Tuning a minibinder against a Flavobacteriaceae dihydroorotase

The starting design was a helical minibinder of 93 residues, set against strands and loops of a Flavobacteriaceae protein annotated as dihydroorotase. All structures and changes in binding described here were predicted by computation, and none was measured.

Target sequence: MKNVILIVVFALFSLNLEAQQQKTGIENDVKVGTMLTINKPSTQEYMHIQFPRRNIIIKRGGIVNMNNISGKEVVVSKIGENRKGVVVVTLKRADGRKFFNSFPIVKANLNDALAAGELVL

Starting binder sequence: SFEEEKKKYPGLSERGVLFRYLRTKVQEQLDKGGDAREIQRLVLENLKRVEDPEWQKLILASSEVIIERKAKRNPEFRETLERFRAFKAAQLQ

Predicted structure:
């Protein structure tokens, strides 16, 4: 049995995995504790960060102020997947305050939010 | 110092300033050689500023992320990472 052939195949497979991780490693390196910055929305509104709707904010006695969201640092407090297998992160404001003075967390579709520039590392 | 960092960001809560401060200070310790005991002492001293256990978990996790990034590119820091993970586990018991 040729152990050299098996080792070469395993090494080539391992190199391919490392190359793929390096090319997409920024997105795959997001963990609980990662700091992100909320950037500008990719359209007229955020498409990939699940901010509560205006009427829900008002019902909870919150302050609807989207102008102060861009530039805010957040920390990933949970990582999960939705039913479609999309990675969903739970975000807290890193300054310890609530979103809109009323929501301690928001969720985001991590990969889409990063790709659209709505969240940045 | 932490008090100087607070002055830079008067609009942030103490928790927000703490996250910024620890990110900077942990990175500085890694740049100086990544002594595991110094990093643990730094983090432990500053954990005392936060009473909320959920936020303590996040501070520990955030510090681990910084160390892990260094260790991924620099194998000499893998012992520092392993020791920090053990320290984090002990703090969360």
């Amino acid at each position: 049995m040729k152990n050299v052939i098996l080792i070469v195949v395993f090494a080539l497979f391992s190199l391919n995995l490392e190359a793929q991780q390096q090319k997409t490693g920024i997105e795959n390196d997001v963990k609980v504790g990662t700091m992100l910055t909320i950037n500008k929305p990719s359209t007229q509104e955020y498409m990939h960060i699940q901010f509560p709707r205006r009427n829900i904010i008002i019902k909870r006695g919150g302050i609807v102020n989207m102008n102060n969201i861009s530039g805010k640092e957040v920390v990933v407090s949970k990582i999960g997947e939705n039913r479609k297998g999309v990675v969903v992160v739970t975000l807290k404001r890193a300054d310890g305050r609530k979103f809109f003075n009323s929501f301690p967390i928001v969720k985001a579709n991590l990969n889409d939010a990063l790709a659209a520039g709505e969240l940045v590392l | 110092s932490f008090e100087e960092e607070k002055k830079k960001y008067p609009g942030l809560s103490e928790r927000g300033v703490l996250f910024r401060y620890l990110r900077t200070k942990v990175q500085e310790q890694l740049d100086k050689g990544g002594d595991a005991r110094e990093i643990q002492r730094l983090v432990l001293e500053n954990l005392k500023r936060v009473e909320d256990p959920e936020w303590q978990k996040l501070i520990l996790a955030s510090s681990e992320v910084i160390i892990e990034r260094k260790a991924k590119r620099n194998p000499e820091f893998r012992e520092t990472l392993e020791r920090f993970r053990a320290f984090k586990a002990a703090q969360l018991q």

The binder's fourth helix lay along the target, with Trp55, Leu58, Ala61 and Val65 covering a surface formed by the target's Val32, Gly33, Val75, Ser77 and Lys92. Among them, binder Ser62 hydrogen-bonded to the backbone of Gly33. The same helix carried salt bridges from Glu54 to target Lys92, Glu68 to target Lys31, and Lys72 to target Asp29.

From the second helix, Phe19 rested on the target's Met35, while Arg20 and Arg23 paired with its Glu73. Just before that helix, binder Gly11 and Ser13 hydrogen-bonded to the target loop running from Asp95 to Arg97. Each mutant was built on the best design so far, called the baseline, and compared with it.

All told, the K32G mutant was predicted to bind no differently from the starting design. The binder's Lys32, in the second helix, had no lasting contact with the target, and neither did the glycine that replaced it. The lysine was retained.

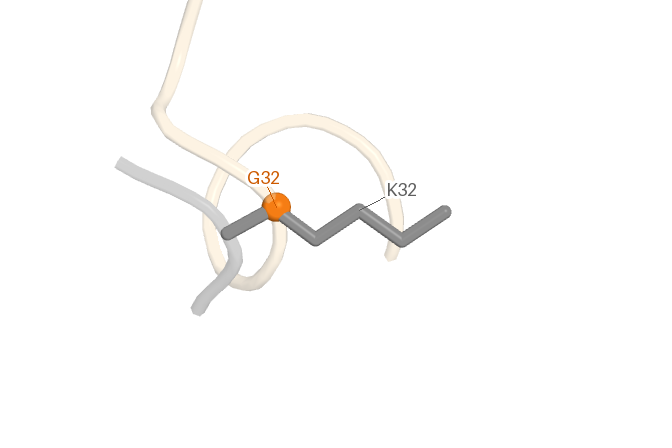
The K32G site, with no target residue near enough to draw; close-ups show the old side chain in gray, the new in orange and target residues in blue. In every panel, a dashed line is a polar contact in that particular model; the description keeps to bonds found in a majority of the models.

Once I39L was introduced, the modelled binding became neither tighter nor weaker. This exchanged one hydrophobic isomer for another in the third helix, where neither engaged the target. The baseline stayed as it was.

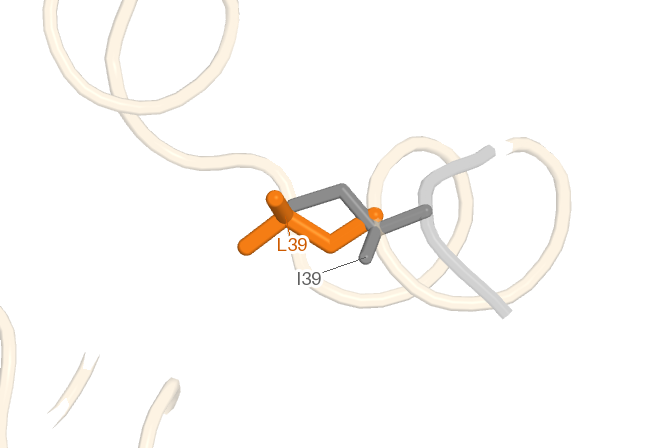
The I39L substitution, with no target residue close enough to appear.

The E68I+R69V mutant looked, in the prediction, about as good a binder as the baseline. In the fourth helix, isoleucine still lay against target Lys31 but could not form the salt bridge that Glu68 had made. Arg69 had only grazed target Thr34 and Leu121, and valine made no steady contact. The binder's Arg85 also ceased to sit near Lys31, so relief of that like-charge repulsion may have offset the lost bridge. Neither substitution was kept.

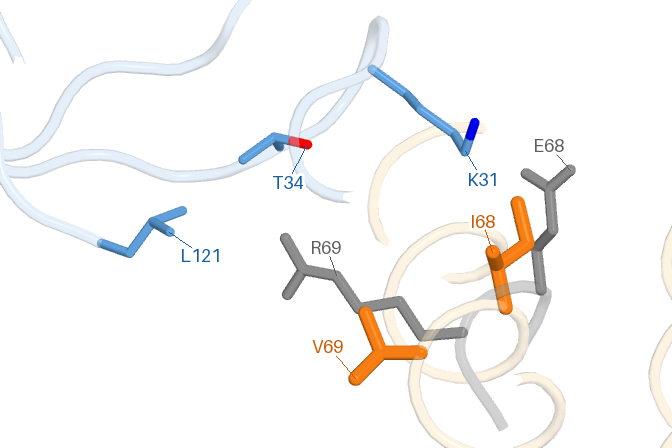
E68I+R69V beside target Lys31, Thr34 and Leu121.

With S62Q installed, the binder was predicted to be far inferior. Ser62 had sat against target Gly33 and hydrogen-bonded to its backbone, whereas the mutant could not be placed on the target with confidence. Glycine has no side chain, so a partner can come very close to its backbone. Serine suits that short distance, and the longer glutamine probably did not fit. Serine stayed.

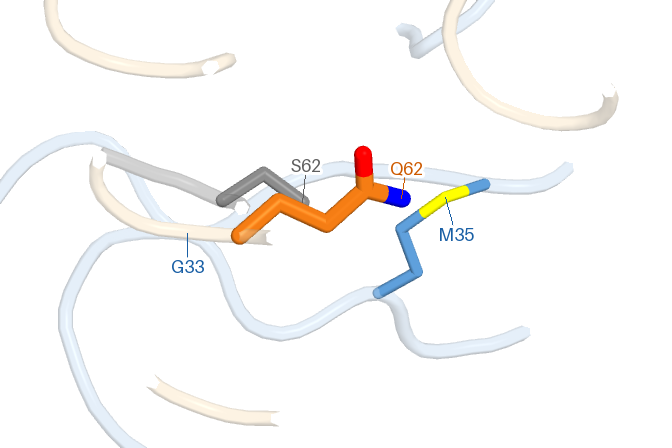
S62Q with target Gly33 and Met35.

All told, the V26L+I59F mutant was predicted to bind more strongly, and it became the baseline. Neither position 26 in the second helix nor position 59 in the fourth held a steady target contact, before or after. Elsewhere, binder Gly16 gained a backbone hydrogen bond with target Asp95, Arg23 settled against Met35, and Val65 reached Lys31, while Trp55 lost touch with Val75. The larger hydrophobic side chains may have adjusted how the helices sat together, but their separate contributions could not be told apart.

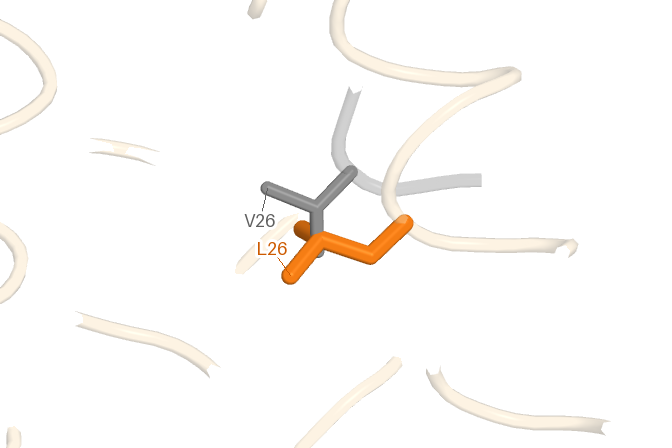
The V26L site of V26L+I59F, with no target residue in drawing range.

Once R69N was introduced, the predicted binding became neither stronger nor weaker. The shorter, neutral asparagine gave up the arginine's glancing contact with target Thr34 and Leu121, which suggested that this contact mattered little. The substitution was not carried forward.

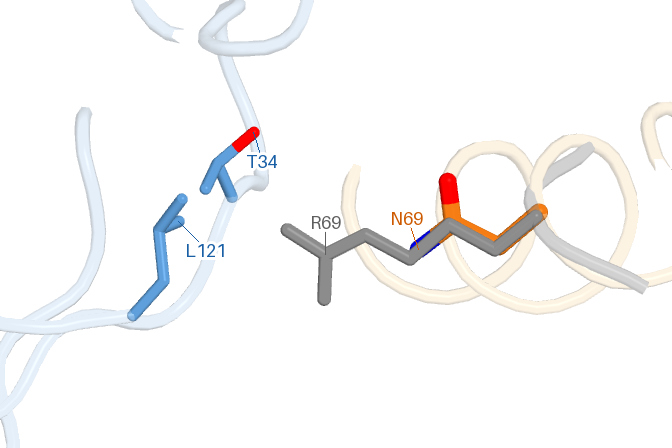
R69N near target Thr34 and Leu121.

The A61G mutant looked like a far worse binder than the baseline in the model. Ala61, in the fourth helix, had pressed its methyl group against target Val32, while glycine only brushed Val32 and Gly33. Binder Arg23 also lost Met35 and Val65 lost Gly33, and a new salt bridge from Glu64 to target Lys31 did not compensate. Glycine both removes a hydrophobic contact and tends to loosen a helix, and either effect could have contributed. Alanine was retained.

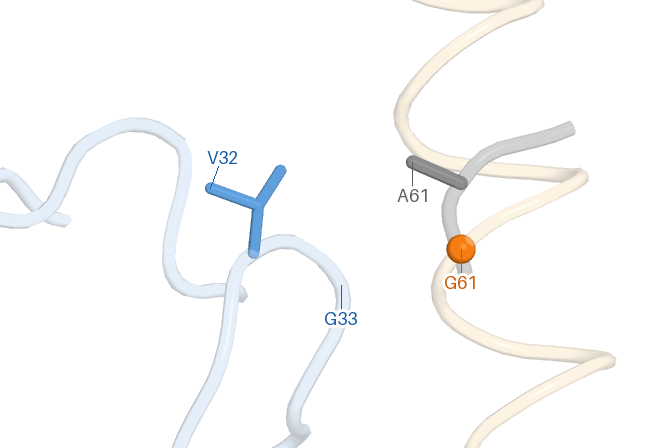
A61G opposite target Val32 and Gly33.

With V65T installed, the binder was expected to be inferior. One turn further along the helix, Val65 had covered target Lys31, Gly33 and Thr34, but threonine kept only Gly33. Binder Gly11 and Gly16 lost their hydrogen bonds to the target loop and Arg23 left Met35, although Trp55 regained Val75. Threonine is nearly valine's shape, with a hydroxyl in place of a methyl, so the result suggested that this spot needed a nonpolar surface. The baseline kept valine.

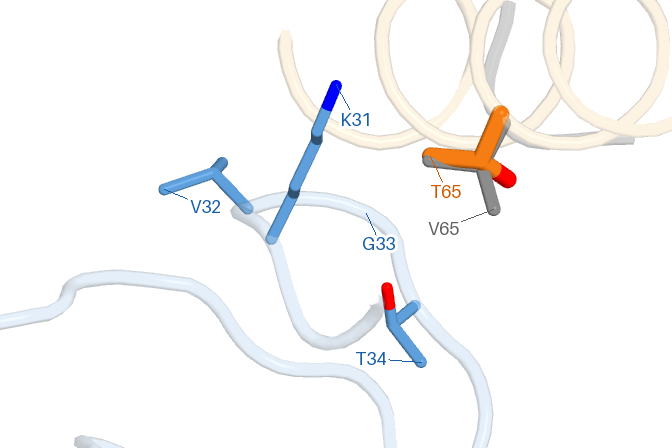
V65T with target Lys31, Val32, Gly33 and Thr34.

All told, the F19H mutant was predicted to bind more weakly and was set aside. In this baseline, Phe19 of the second helix touched target Met35 and Ala94 only lightly. Histidine lay against Met35 and Val75 and hydrogen-bonded to the backbone of Ala94, and binder Trp55 recovered Val75. These added contacts did not explain the decline. One possibility was that taking a polar ring out of water and into a hydrophobic patch cost more than the hydrogen bond repaid.

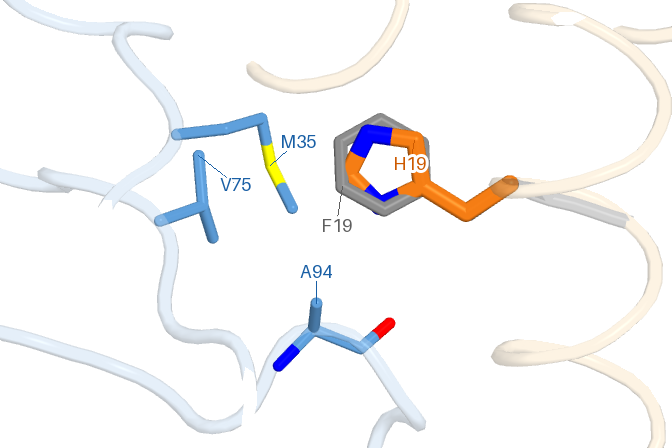
F19H with target Met35, Val75 and Ala94, the old binder overlaid on the new pose.

Once R20K was introduced, the expected binding stayed about level. Arg20, in the second helix, was by then only skimming target Glu73, and lysine formed a salt bridge with it. On Val75 of the target, binder Trp55 gained contact as Leu58 lost it. Salt bridges often add little when water competes for both charges, which may have applied here. Arginine remained.

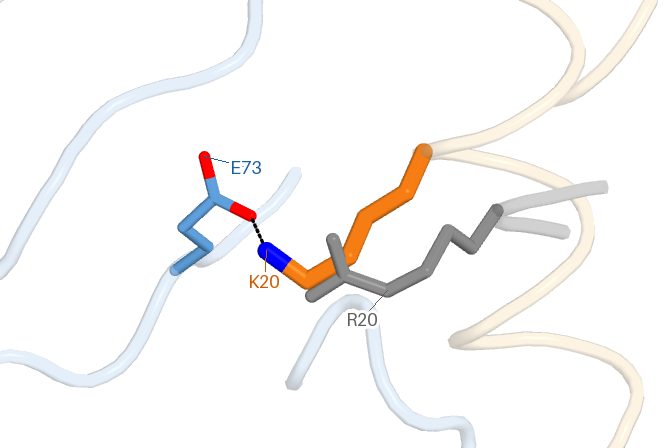
R20K facing target Glu73.

The F19Y+L58A mutant looked like a far worse binder in the prediction and was discarded. Binder Phe19 had lightly touched target Met35 and Ala94, and Leu58 had covered Val75 and Ser77. The mutant had no reliable placement from which to read new contacts. Alanine may have left a hollow over Val75, or tyrosine's hydroxyl may have been hard to accommodate, but the pair did not reveal which.

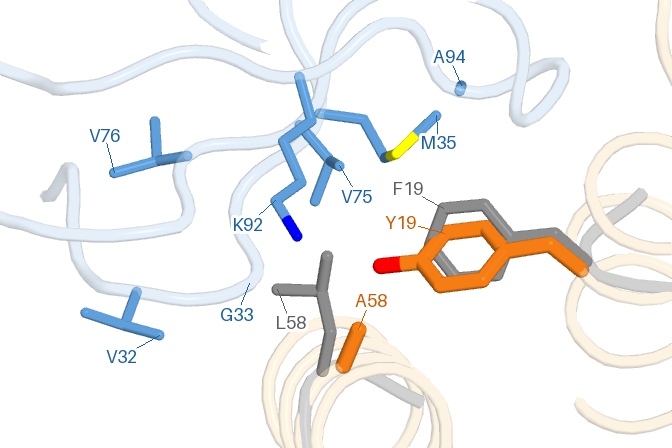
F19Y+L58A overlaid on the earlier design's pose, with target residues including Met35, Val75, Lys92 and Ala94.

With L58I installed, the binder was predicted to be superior, and this mutant became the baseline. Isoleucine kept leucine's contacts with target Val75 and Ser77 and also reached Lys92, while binder Trp55 returned to Val75. That return had also occurred in weaker mutants, so it was unlikely to be the whole reason. Isoleucine is the same size as leucine but branches nearer the backbone, and that shape probably fitted this surface more closely.

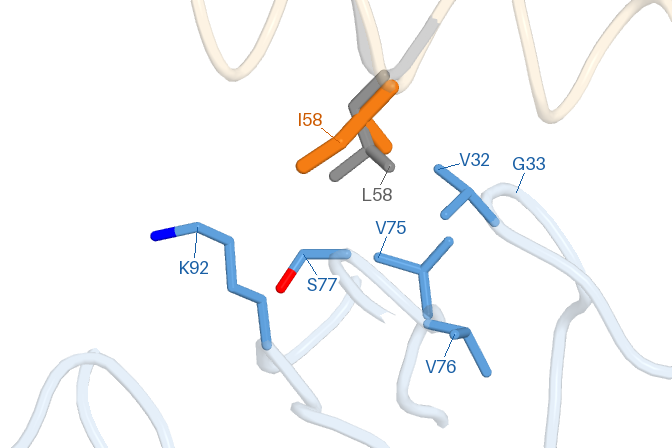
L58I among target residues including Val75, Ser77 and Lys92.

All told, the L12M+E54I mutant was predicted to bind far more weakly. Leu12, in the binder's loop, had leaned on target Asp95, and Glu54, in the fourth helix, had lain against Lys92. The model found no dependable arrangement for the mutant complex. Removing a negative charge beside Lys92 was a plausible cause, although the more flexible methionine could also have unsettled the loop. Both original residues stayed.

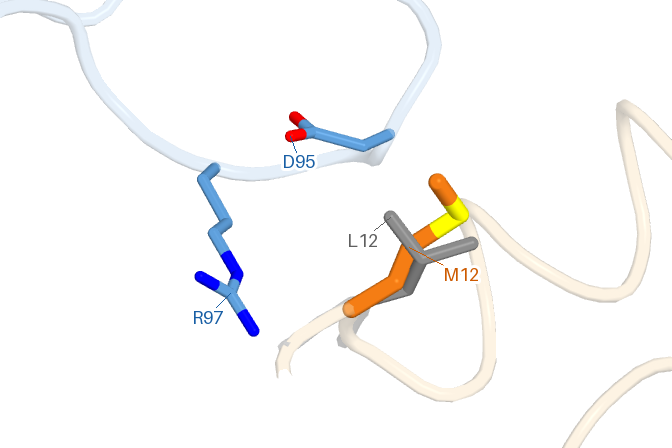
The L12M site of L12M+E54I, with target Asp95 and Arg97.

Once E64Q was introduced, the design became a weaker binder in the model. Neither residue at this fourth-helix position made a steady target contact, so contacts did not account for the loss. Glutamate may have offered a longer-range attraction to nearby target Lys31 that neutral glutamine lacked. It was retained.

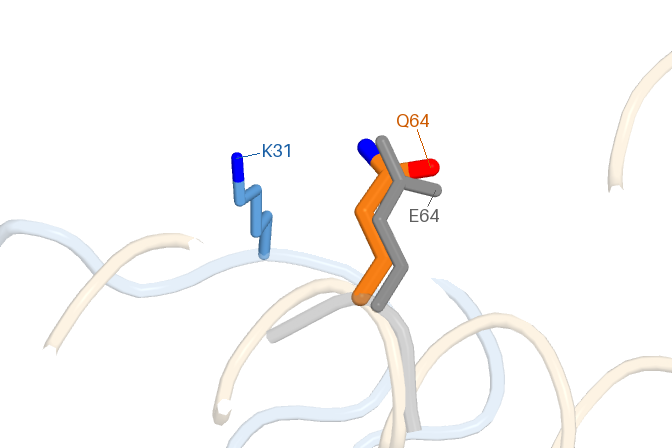
E64Q near target Lys31.

The G16V+F19T mutant looked like a far worse binder by prediction and was dropped. In the baseline's second helix, Gly16 sat just within reach of target Ala94, Asp95 and Gly96, and Phe19 now rested on Met35, Val75 and Ala94. The mutant adopted a different pose, with Val16 against target Asp29 and Thr19 against Leu121. Crowding at position 16, loss of the aromatic ring, or both could have displaced it.

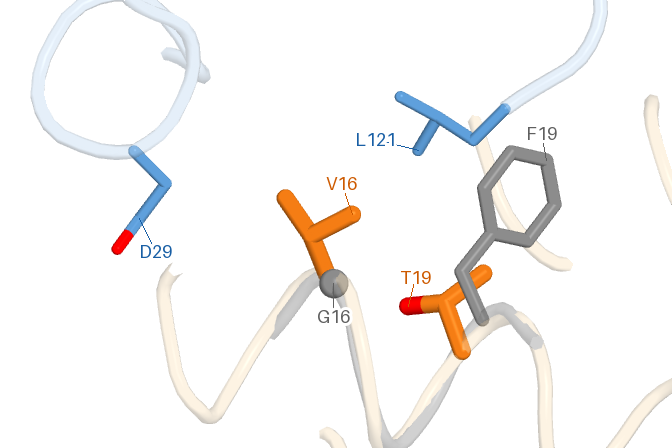
G16V+F19T with target Asp29 and Leu121, the old binder overlaid on the new pose.

With K32G installed on the current baseline, the binder was predicted to be superior, and the substitution was kept. As before, neither lysine nor glycine at binder position 32 had a lasting target contact, leaving the gain unexplained by contacts. The same substitution had been neutral in the starting design, so its effect may have depended on the intervening changes or reflected variability in the prediction.

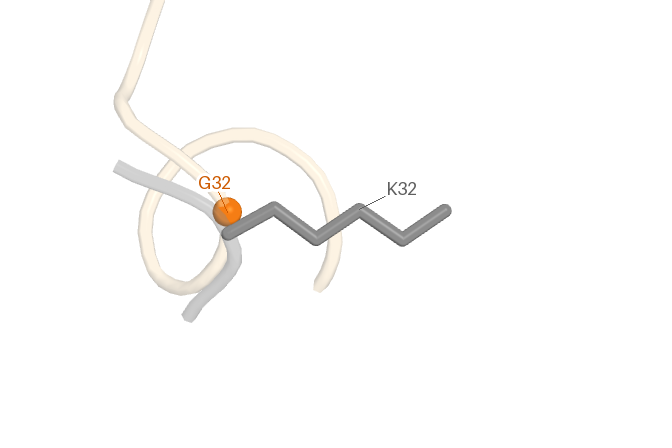
K32G in the updated baseline, with no target residue near enough to show.

All told, the R69L mutant was predicted to bind no differently, and the baseline stood. Leucine lost the arginine's faint contact with target Thr34 and Leu121. As with asparagine and valine, giving up that contact had no evident cost.

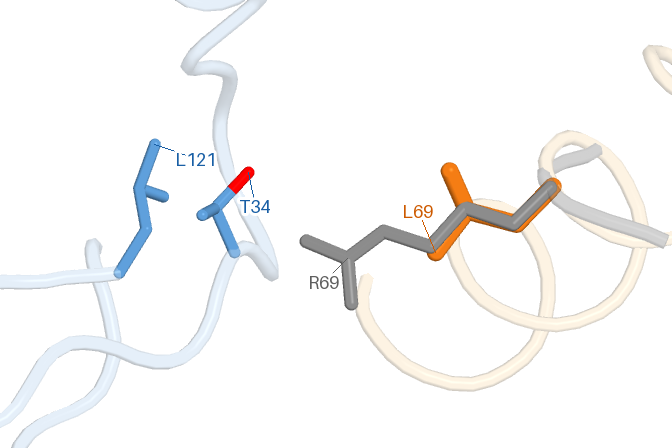
R69L near target Thr34 and Leu121.

The best design overall therefore carried V26L+K32G+L58I+I59F. It was predicted to bind far better than the starting design, with a confidently modelled interface. Of its substitutions, only L58I directly contacted the target.

Final binder sequence: SFEEEKKKYPGLSERGVLFRYLRTKLQEQLDGGGDAREIQRLVLENLKRVEDPEWQKIFLASSEVIIERKAKRNPEFRETLERFRAFKAAQLQ

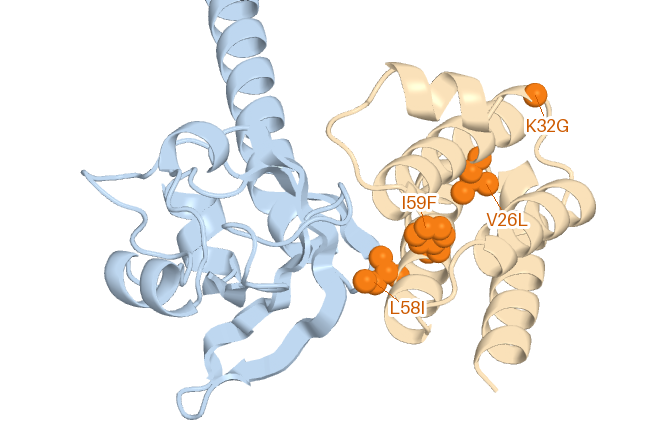
The whole final complex, with the target in pale blue, the binder in pale orange and side chains that differ from the start as orange spheres.

For this target, the predictions favored a closely fitted fourth helix. On the binder, that meant isoleucine at 58, beside Trp55, over the target's Val75, Ser77 and Lys92; alanine at 61 against Val32; a small hydrogen-bonding serine at 62 against the Gly33 backbone; and nonpolar valine at 65 over Lys31 and Gly33. They also favored phenylalanine at 19 on the target's Met35, Val75 and Ala94, and a negative charge at 64. Keeping Leu12, Gly16 and Glu54 looked prudent, though each was changed only as part of a pair. Away from the interface, Leu26 and Phe59 were favored together, and Gly32 more tentatively.

The predictions disfavored a longer side chain at binder position 62, glycine at 61, and polar replacements at 19 or 65. Position 69 was tolerant, position 20 accepted either positive residue, and the salt bridge from 68 appeared dispensable in the one combination tried. Fit and hydrophobic character at the centre of the interface seemed to matter more than an extra hydrogen bond or salt bridge.